A protein surface that mixes acidic, basic and greasy side chains is awkward to bind. Covering a charged group costs it some of its surrounding water, and a binder has to repay that cost while also fitting the shape underneath. Here a nanobody faces such a surface, made of helices and loops, on mouse interleukin-2, a cytokine that drives T cell growth.

Target sequence: APTSSSTSSSTAEAQQQQQQQQQQQQHLEQLLMDLQELLSRMENYRNLKLPRMLTFKFYLPKQATELKDLQCLEDELGPLRHVLDLTQSKSFQLEDAENFISNIRVTVVKLKGSDNTFECQFDDESATVVDFLRRWIAFCQSIISTSPQ

Starting nanobody: DVQLVESGGGLVQAGGSLRLSCAASGFTFSDDYMYWGRQAPGKGREWVSGISATGSRKAYASSVKGRFTISRDNAKNTLYLQMNNLKPEDTALYYCAKRDYGPAGIGDIGPLAYWGQGTQVTVSS

Predicted structure:
């Protein structure tokens, strides 16, 4: 009877799935922390009257409920780096901004997967950099709260 | 320095097809939205198509939707425009562009962009 073979295969798959979910959770928490750090930095610079930074337009997906929707965040990381480059101050070094965005990109790529056929459906309304960051923070929090732990 | 070099233009009969290429250098191609524009004789510059940094979103002018397809290969730093069912009114100098960063968006190149020199497309009737 193939029952033991079936059981062994199911156990190995369950263990592998648990490992993948743990890595996914760690990456998602890292992404959340990185976005929160960016938001904090952006809000601190609001009092410095850097209005040009707040006038840049960012686009968000109409719906973002799955990890593959992080493709829409990845599309905006270039624009985000450009905004951070404009905040060249002692608190934002140029190399720091590039490294920070590069780390976010790596985490996003690990989370969204390698499916390059996904087409992001952006909302027609644009957002400020602050609202953009808040929306993706809320996305991360939502996925974390619905994950089985 | 930013360089955008278009190729693939030519003379083609109405109903025909062409594939344009734009070789990009001097910037991180995969970080930027890319665009195709065109300028017909005696006309102003017209946005034709845009594509997001990863290619996950594409947009087209209503006059070309369904006939043109924009694509990119980030490993080769190359932007493409597949033009099918060409019409005489598609005759124009075609150029690729990237934004010097300002208002973000896929559906309008805007005034602060880097442009290539262009490749001529001529569609005979």
């Amino acid at each position: 009877a193939p029952t033991s073979s079936s059981t062994s295969s199911s156990t190995a798959e369950a263990q592998q799935q648990q490992q993948q979910q743990q890595q996914q959770q760690q990456h998602l928490e890292q992404l959340l922390m990185d976005l929160q750090e960016l938001l904090s930095r952006m809000e601190n610079y609001r009092n410095l009257k850097l209005p040009r930074m707040l006038t840049f337009k960012f686009y968000l997906p109409k719906q973002a409920t799955e990890l593959k929707d992080l493709q829409c965040l990845e599309d905006e990381l270039g624009p985000l780096r450009h905004v951070l480059d404009l905040t060249q101050s002692k608190s934002f070094q140029l190399e720091d901004a590039e490294n920070f965005i590069s780390n976010i990109r790596v985490t996003v790529v690990k989370l969204k997967g390698s499916d390059n056929t996904f087409e992001c459906q952006f909302d027609d309304e644009s957002a400020t950099v602050v609202d953009f960051l808040r929306r993706w923070i809320a996305f991360c929090q939502s996925i974390i709260s619905t994950s089985p732990q | 320095d930013v360089q955008l070099v278009e190729s693939g233009g030519g003379l083609v009969q109405a109903g025909g097809s062409l594939r344009l290429s734009c070789a990009a250098s001097g910037f991180t191609f995969s970080d930027d939205y890319m665009y195709w524009g065109r300028q017909a004789p005696g006309k102003g510059r017209e946005w034709v198509s845009g594509i997001s940094a990863t290619g996950s979103r594409k947009a087209y002018a209503s006059s070309v939707k369904g006939r043109f397809t924009i694509s990119r290969d980030n490993a080769k730093n190359t932007l493409y425009l597949q033009m099918n069912n060409l019409k005489p009114e598609d005759t124009a100098l075609y150029y690729c562009a990237k934004r010097d960063y300002g208002p973000a968006g896929i559906g309008d190149i805007g005034p602060l962009a880097y442009w290539g020199q262009g490749t001529q497309v001529t569609v005979s009737s």

Each verdict on binding is computed from a predicted structure, so neither structures nor outcomes are measured. A script chooses the replacements, and each design is compared with the baseline, the best design up to that point. Residues are numbered sequentially along each chain, not by an antibody scheme.

## Design 1: Y101F

The binder's Y101, in the CDR3 loop, rests against target F56, and phenylalanine removes only its hydroxyl. With Y101F applied, binding to the target is predicted to be maintained.

The new ring contacts target F56, H82, D85 and L86, and a backbone hydrogen bond links the residue to target R52. Binder P103 also settles against target T55 and F56. The hydroxyl seems dispensable, but the added contacts bring no clear gain, so tyrosine stays.

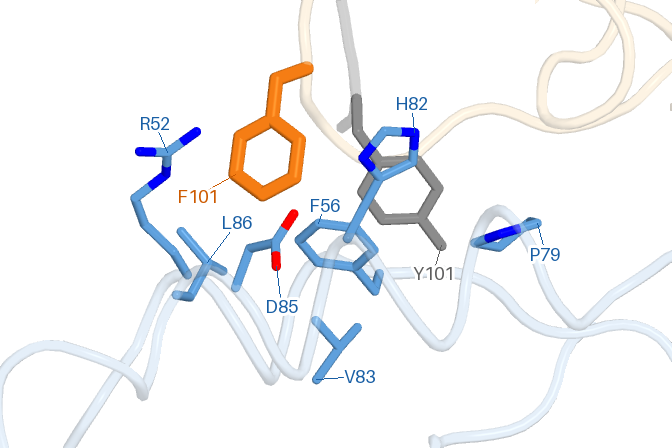
Y101F near target R52, F56, H82, D85 and L86, with the old side chain gray, the new one orange and target residues blue. Only one of the repeated predictions is pictured each time, with dashes for its possible hydrogen bonds; the text counts only contacts that most of the models share.

## Design 2: P103D

Binder P103, also in CDR3, only grazes target K57. P103D is expected to weaken binding.

The model cannot place this design reliably, so its contacts are unknown. Losing proline's rigid ring may loosen the loop in this sequence, though that is a guess. The baseline stands.

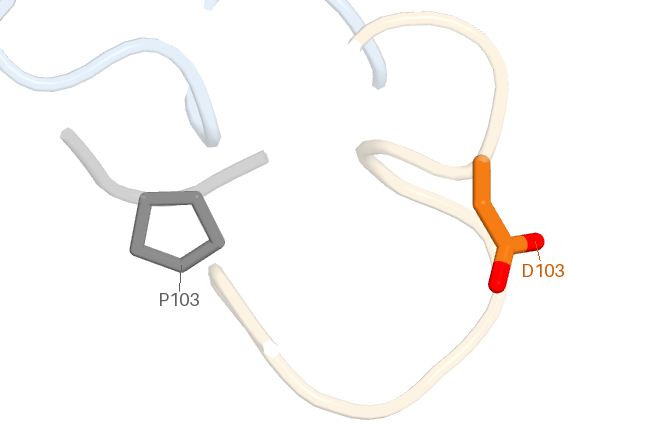
P103D, with the old binder laid onto the new pose and no target residue close enough to draw.

## Design 3: T54H

In CDR2, binder T54 hydrogen-bonds to target Q71 and D75 and lies against both, as well as target E74. The T54H replacement leaves predicted affinity about the same.

Histidine touches target D75 and bonds to its backbone, giving up the other two partners. Binder S56 and R57 pick up contacts with target F122 and Y59, respectively, which may offset the loss. Threonine is kept.

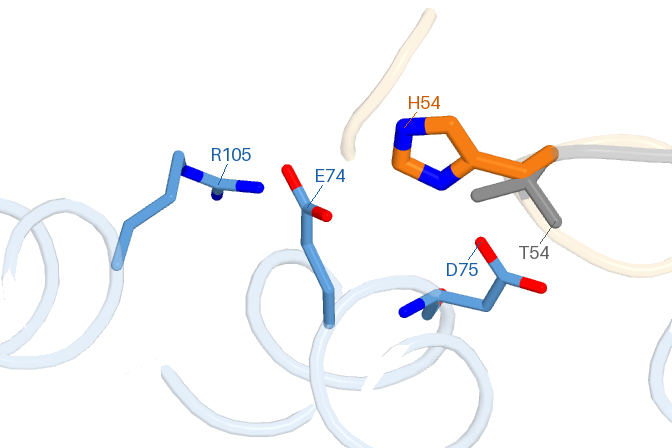
T54H beside target E74, D75 and R105, with the old binder laid onto the new pose.

## Design 4: D108E

Binder D108, in CDR3, has no consistent partner on the target, and glutamate extends its charge by one carbon. The D108E change is computed to be neutral for binding.

No dependable pose emerges, but a neutral result is plausible for a mild replacement at a position without steady contacts. The baseline is unchanged.

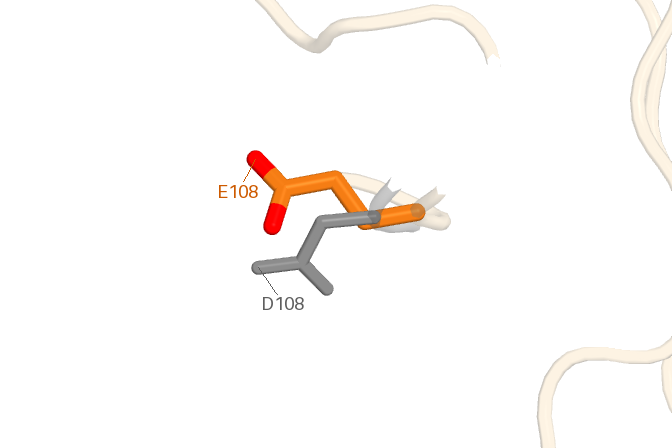
D108E, with no target residue near enough to show.

## Design 5: T54S

Serine keeps the hydroxyl of binder T54, which sits among target Q71, E74 and D75, but drops its methyl group. Binding is modelled for T54S, which neither helps nor hurts.

The pose is uncertain, so we cannot tell whether the hydrogen bonds survive. Together with histidine, this suggests that threonine's exact shape is not essential, though it remains in the baseline.

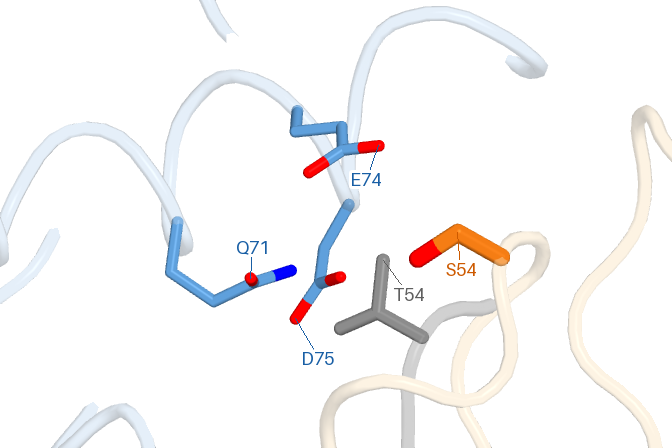
T54S with target Q71, E74 and D75.

## Design 6: A53P/R57M/P103D/D108E

In the binder's CDR2, A53 brushes target D75 and R57 leans on target F122. In its CDR3, P103 grazes target K57 and D108 has no steady partner. Bottom line on A53P/R57M/P103D/D108E: improved predicted binding.

Binder P53 presses against target D75, binder M57 keeps the contact with target F122, and binder D103 makes a backbone hydrogen bond with target K57. Binder E108 remains unengaged, while binder Y33 gains packing against target E76.

Proline may stiffen CDR2, and methionine suits an aromatic neighbor, but no one replacement can take the credit. P103D is unfavorable alone, so its effect either depends on context or is outweighed here. All four enter the baseline.

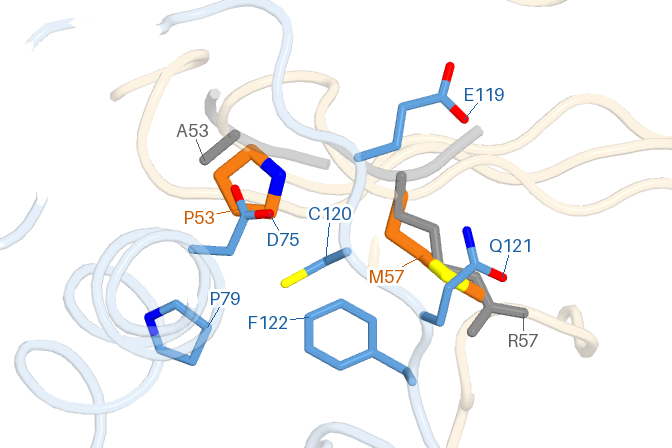
R57M and A53P with target D75, P79, E119 and F122 among the residues drawn.

## Design 7: G102I

Binder G102, in CDR3, skims target T55, F56 and K57. With G102I applied, binding is predicted to hold steady.

The pose shifts, leaving isoleucine only just in reach of target L86. Binder M57, Y101 and D103 gain contacts with target Y59, P79 and L86, respectively. The complex seems to accommodate the bulk without profiting from it, and glycine stays.

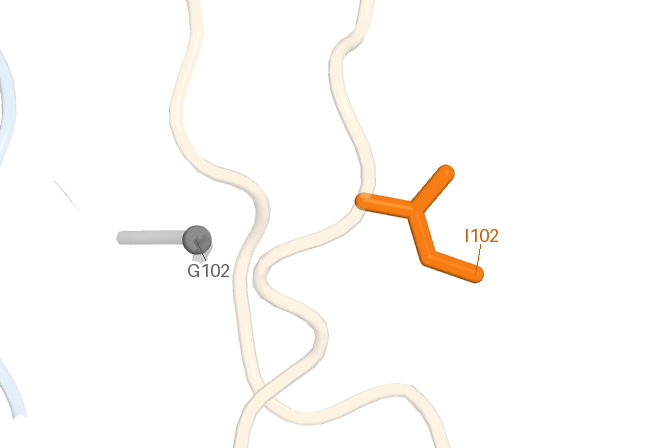
G102I, with the old binder laid onto the new pose and no target residue within drawing distance.

## Design 8: S52K

Binder S52, in CDR2, hydrogen-bonds to target D75. Lysine is longer and positively charged. S52K is expected to improve binding.

The lysine forms salt bridges with both target D75 and E76, and pairing with two adjacent acids is the likely source of the gain. The pose shifts too: binder P53 meets target P79, binder M57 reaches target Y59, and binder D31 adds a backbone hydrogen bond with target H82. In exchange, binder D31 loses its salt bridge to target R105, and binder Y33 lets go of target E76. S52K joins the baseline.

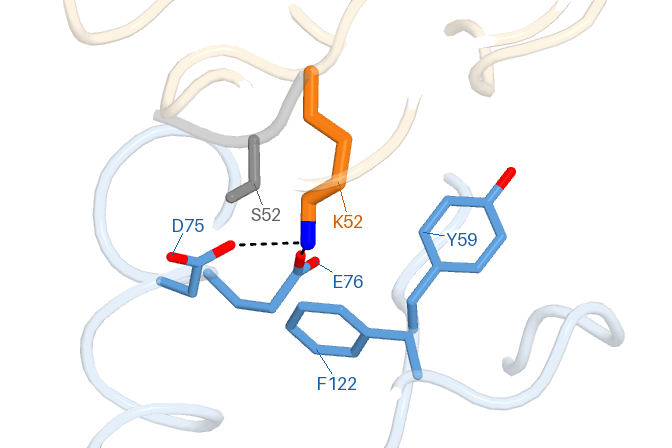
S52K with target Y59, D75, E76 and F122.

## Design 9: S56V

Binder S56, in CDR2, also hydrogen-bonds to target D75. The S56V replacement severely compromises predicted affinity.

Valine contacts target E119 and F122 but has no hydroxyl to offer the acid. Binder T54 loses its own bond to target D75, binder I106 loses its backbone bond with target Y59, and binder R99 ends up near the like-charged target R52. Lost hydrogen bonds and repulsion probably outweigh the new packing, and serine is retained.

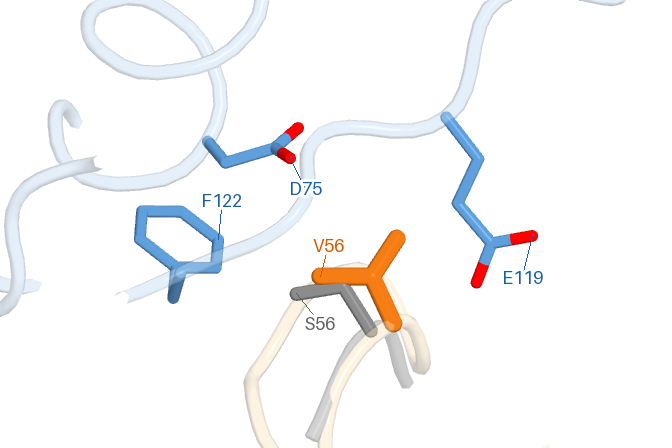
S56V with target D75, E119 and F122.

## Design 10: D31N

In CDR1, binder D31 lies against target G78, forms a salt bridge with target R81 and has a backbone hydrogen bond with target H82. The D31N change hurts modelled binding.

Only the backbone bond survives. Asparagine is nearly the same size as aspartate but neutral, which points to the charge as the useful feature. Aspartate stays.

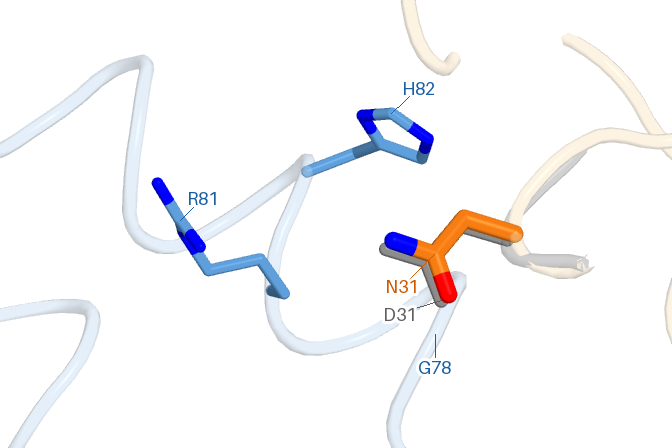
D31N with target G78, R81 and H82.

## Design 11: D103Y

In the current baseline, binder D103 makes only glancing contact with target T55. Binding is computed for D103Y, which weakens it.

Tyrosine packs against target T55 and F56, and binder Y33 and A104 gain contacts. However, binder D31 loses its bond with target H82, and binder M57 leaves target F122. Fitting the ring may disturb more useful contacts elsewhere, and the replacement is dropped.

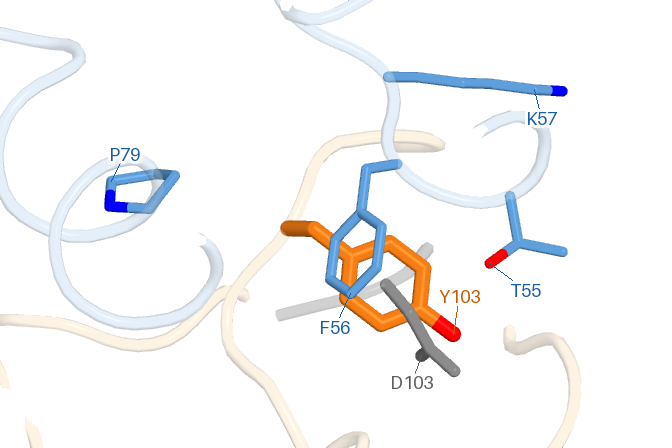
D103Y with target T55, F56, K57 and P79.

## Design 12: M57Y

Binder M57 lies against two aromatic rings, target Y59 and F122. Bottom line on M57Y: much poorer predicted binding.

There is no trustworthy pose to inspect. One possibility is that flexible methionine adapts to those rings in a way that a broad, rigid tyrosine cannot. Methionine remains.

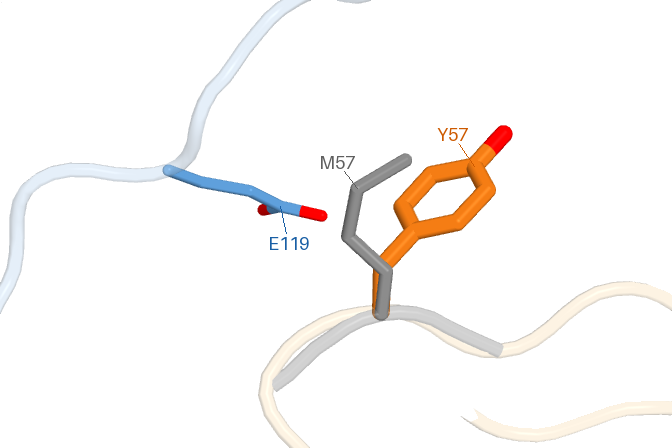
M57Y near target E119, with the old binder laid onto the new pose.

## Design 13: D31V/G102V/D103F/G105Y

Binder D31 engages target G78, R81 and H82. The other three positions, all in CDR3, make faint contacts: G102 with target F56, D103 with target T55, and G105 with target K57 and Y59. With D31V/G102V/D103F/G105Y applied, binding is predicted to be greatly reduced.

The model finds no convincing placement. Valine cannot keep the salt bridge to target R81, and three larger side chains may crowd CDR3, but their effects cannot be separated. None is carried forward.

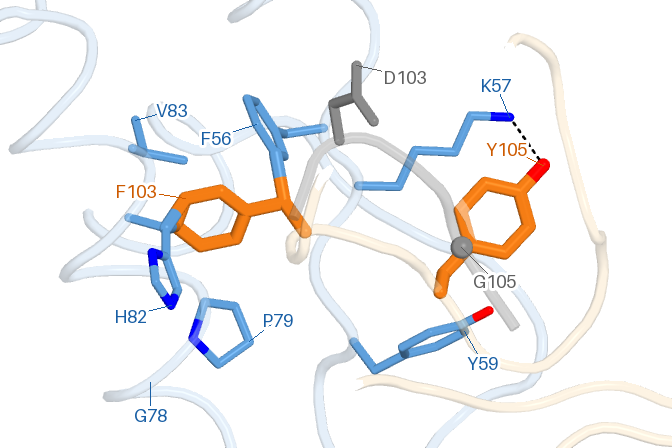
D103F and G105Y with target residues including F56, K57, Y59, P79 and H82.

## Design 14: I106Y

Binder I106, in CDR3, holds target Y59 through both packing and a backbone hydrogen bond. I106Y is expected to weaken binding sharply.

The resulting pose is too uncertain to explain the loss. A larger ring might not fit where the backbone has to approach so closely. The baseline keeps isoleucine.

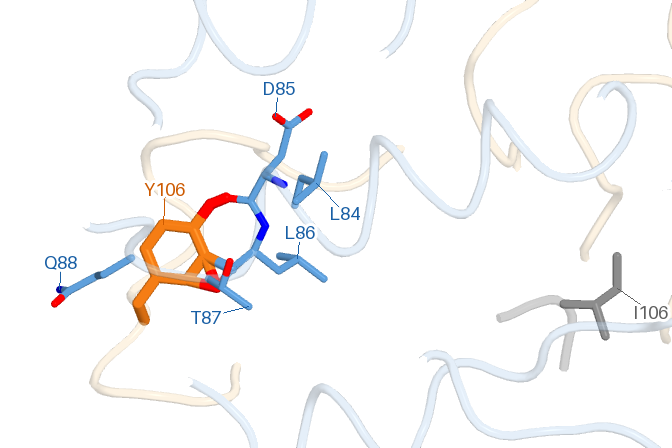
I106Y near target L84 through Q88, with the old binder laid onto the new pose.

## Design 15: G102Q

Binder G102 now just brushes target F56. The G102Q replacement greatly compromises computed affinity.

Glutamine hydrogen-bonds to the backbone of target K57 and touches target P79, while binder D31 regains target R105 and binder Y33 adds packing. Yet backbone bonds disappear between binder I106 and target Y59, and between binder D31 and target H82.

Isoleucine is tolerated here in an earlier baseline, so size alone is an unlikely explanation. The particular rearrangement may be what costs. Glycine is kept.

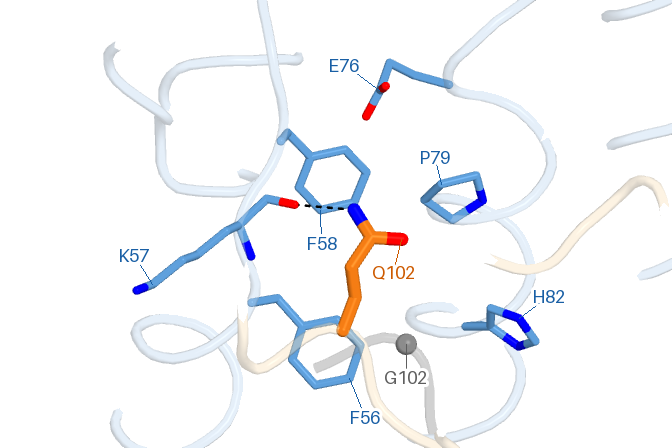
G102Q with target F56, K57, F58, E76, P79 and H82.

## Design 16: L112D

Binder L112, near the end of CDR3, makes no lasting contact with the target. Aspartate puts a negative charge in place of its hydrocarbon side chain. The L112D change is predicted to help binding.

The new acid forms a salt bridge with target R52. Binder Y33 also gains hydrogen bonds to target E76 and the backbone of target K57, and packs against target Y59, although binder D31 loses its bond with target H82. The new charge pair probably drives the gain, perhaps helped by the better seated tyrosine. L112D enters the baseline.

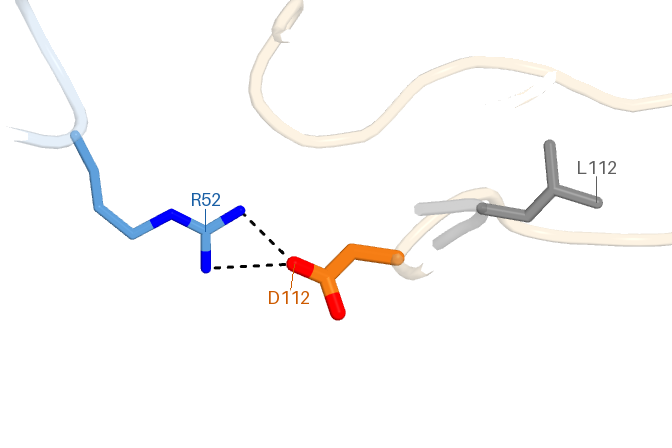
L112D and target R52, with the old binder laid onto the new pose.

## Design 17: M57I

Binder M57 still rests on target Y59 and F122. Isoleucine is similarly greasy but branches close to the backbone. Binding is modelled for M57I, which hurts it badly.

No reliable pose results. With tyrosine also unfavorable, this position seems to need a long, unbranched chain more than general hydrophobicity. Methionine stays.

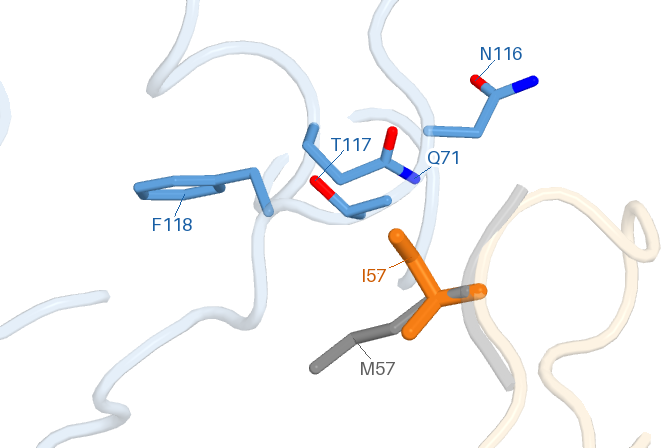
M57I near target Q71, N116, T117 and F118, with the old binder laid onto the new pose.

## Design 18: I106L

Binder I106 packs against target Y59 and shares a backbone hydrogen bond with it. Leucine has the same atoms, branched differently. Bottom line on I106L: poorer predicted binding.

Both local contacts persist, and binder Y101 gains contacts with target R52 and F56. But binder D112 loses its salt bridge to target R52, and binder Y33 parts from target P79. A small change in shape may thus be felt across the interface. Isoleucine is retained.

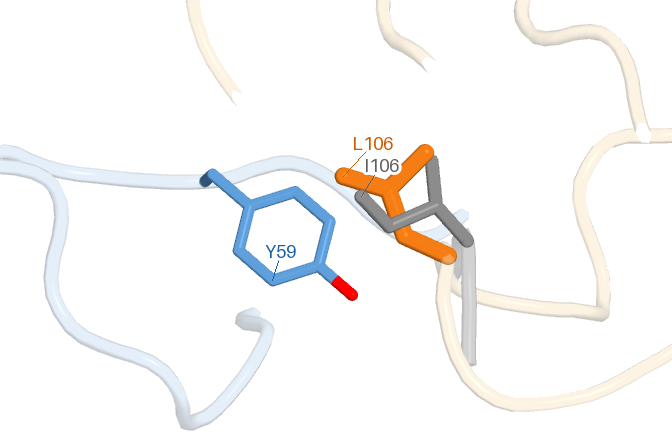
I106L with target Y59.

## What this target wants from a binder

The best design overall is design 16, which carries S52K/A53P/R57M/P103D/D108E/L112D. It is predicted to bind far better than the starting nanobody, with moderate confidence in the modelled interface.

Final sequence: DVQLVESGGGLVQAGGSLRLSCAASGFTFSDDYMYWGRQAPGKGREWVSGIKPTGSMKAYASSVKGRFTISRDNAKNTLYLQMNNLKPEDTALYYCAKRDYGDAGIGEIGPDAYWGQGTQVTVSS

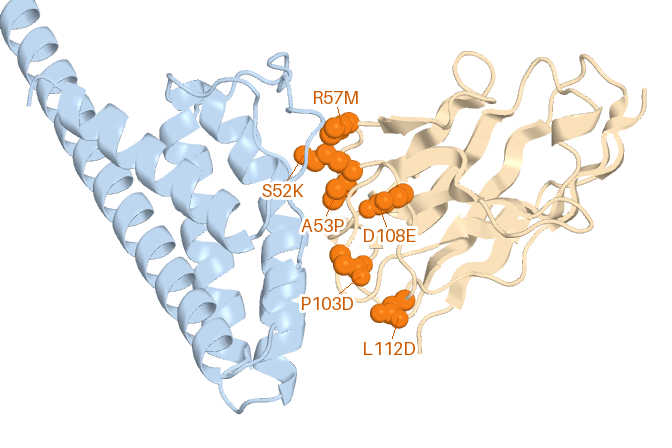
The whole final complex, with the target pale blue, the binder pale orange and side chains that differ from the start shown as orange spheres.

Above all, the predictions favor matched charges. Lysine at binder position 52 pairs with target D75 and E76, while acids at binder positions 31 and 112 meet target R81 and R52, respectively. Target D75 also takes hydrogen bonds from binder T54 and S56. The first of these tolerates other polar residues, and the second appears to need its hydroxyl.

For packing, the predictions favor specific shapes: flexible methionine at binder position 57 against target Y59 and F122, and isoleucine at binder position 106 against target Y59. Binder Y33 combines packing with hydrogen bonds, and binder Y101 lays its ring against target R52, M53 and L86.

They argue against neutralizing binder D31, putting valine in place of binder S56, or reshaping binder M57 and I106, even conservatively. Added bulk at binder positions 102 and 103 is neutral at best, apparently because new contacts there can come at the expense of existing ones.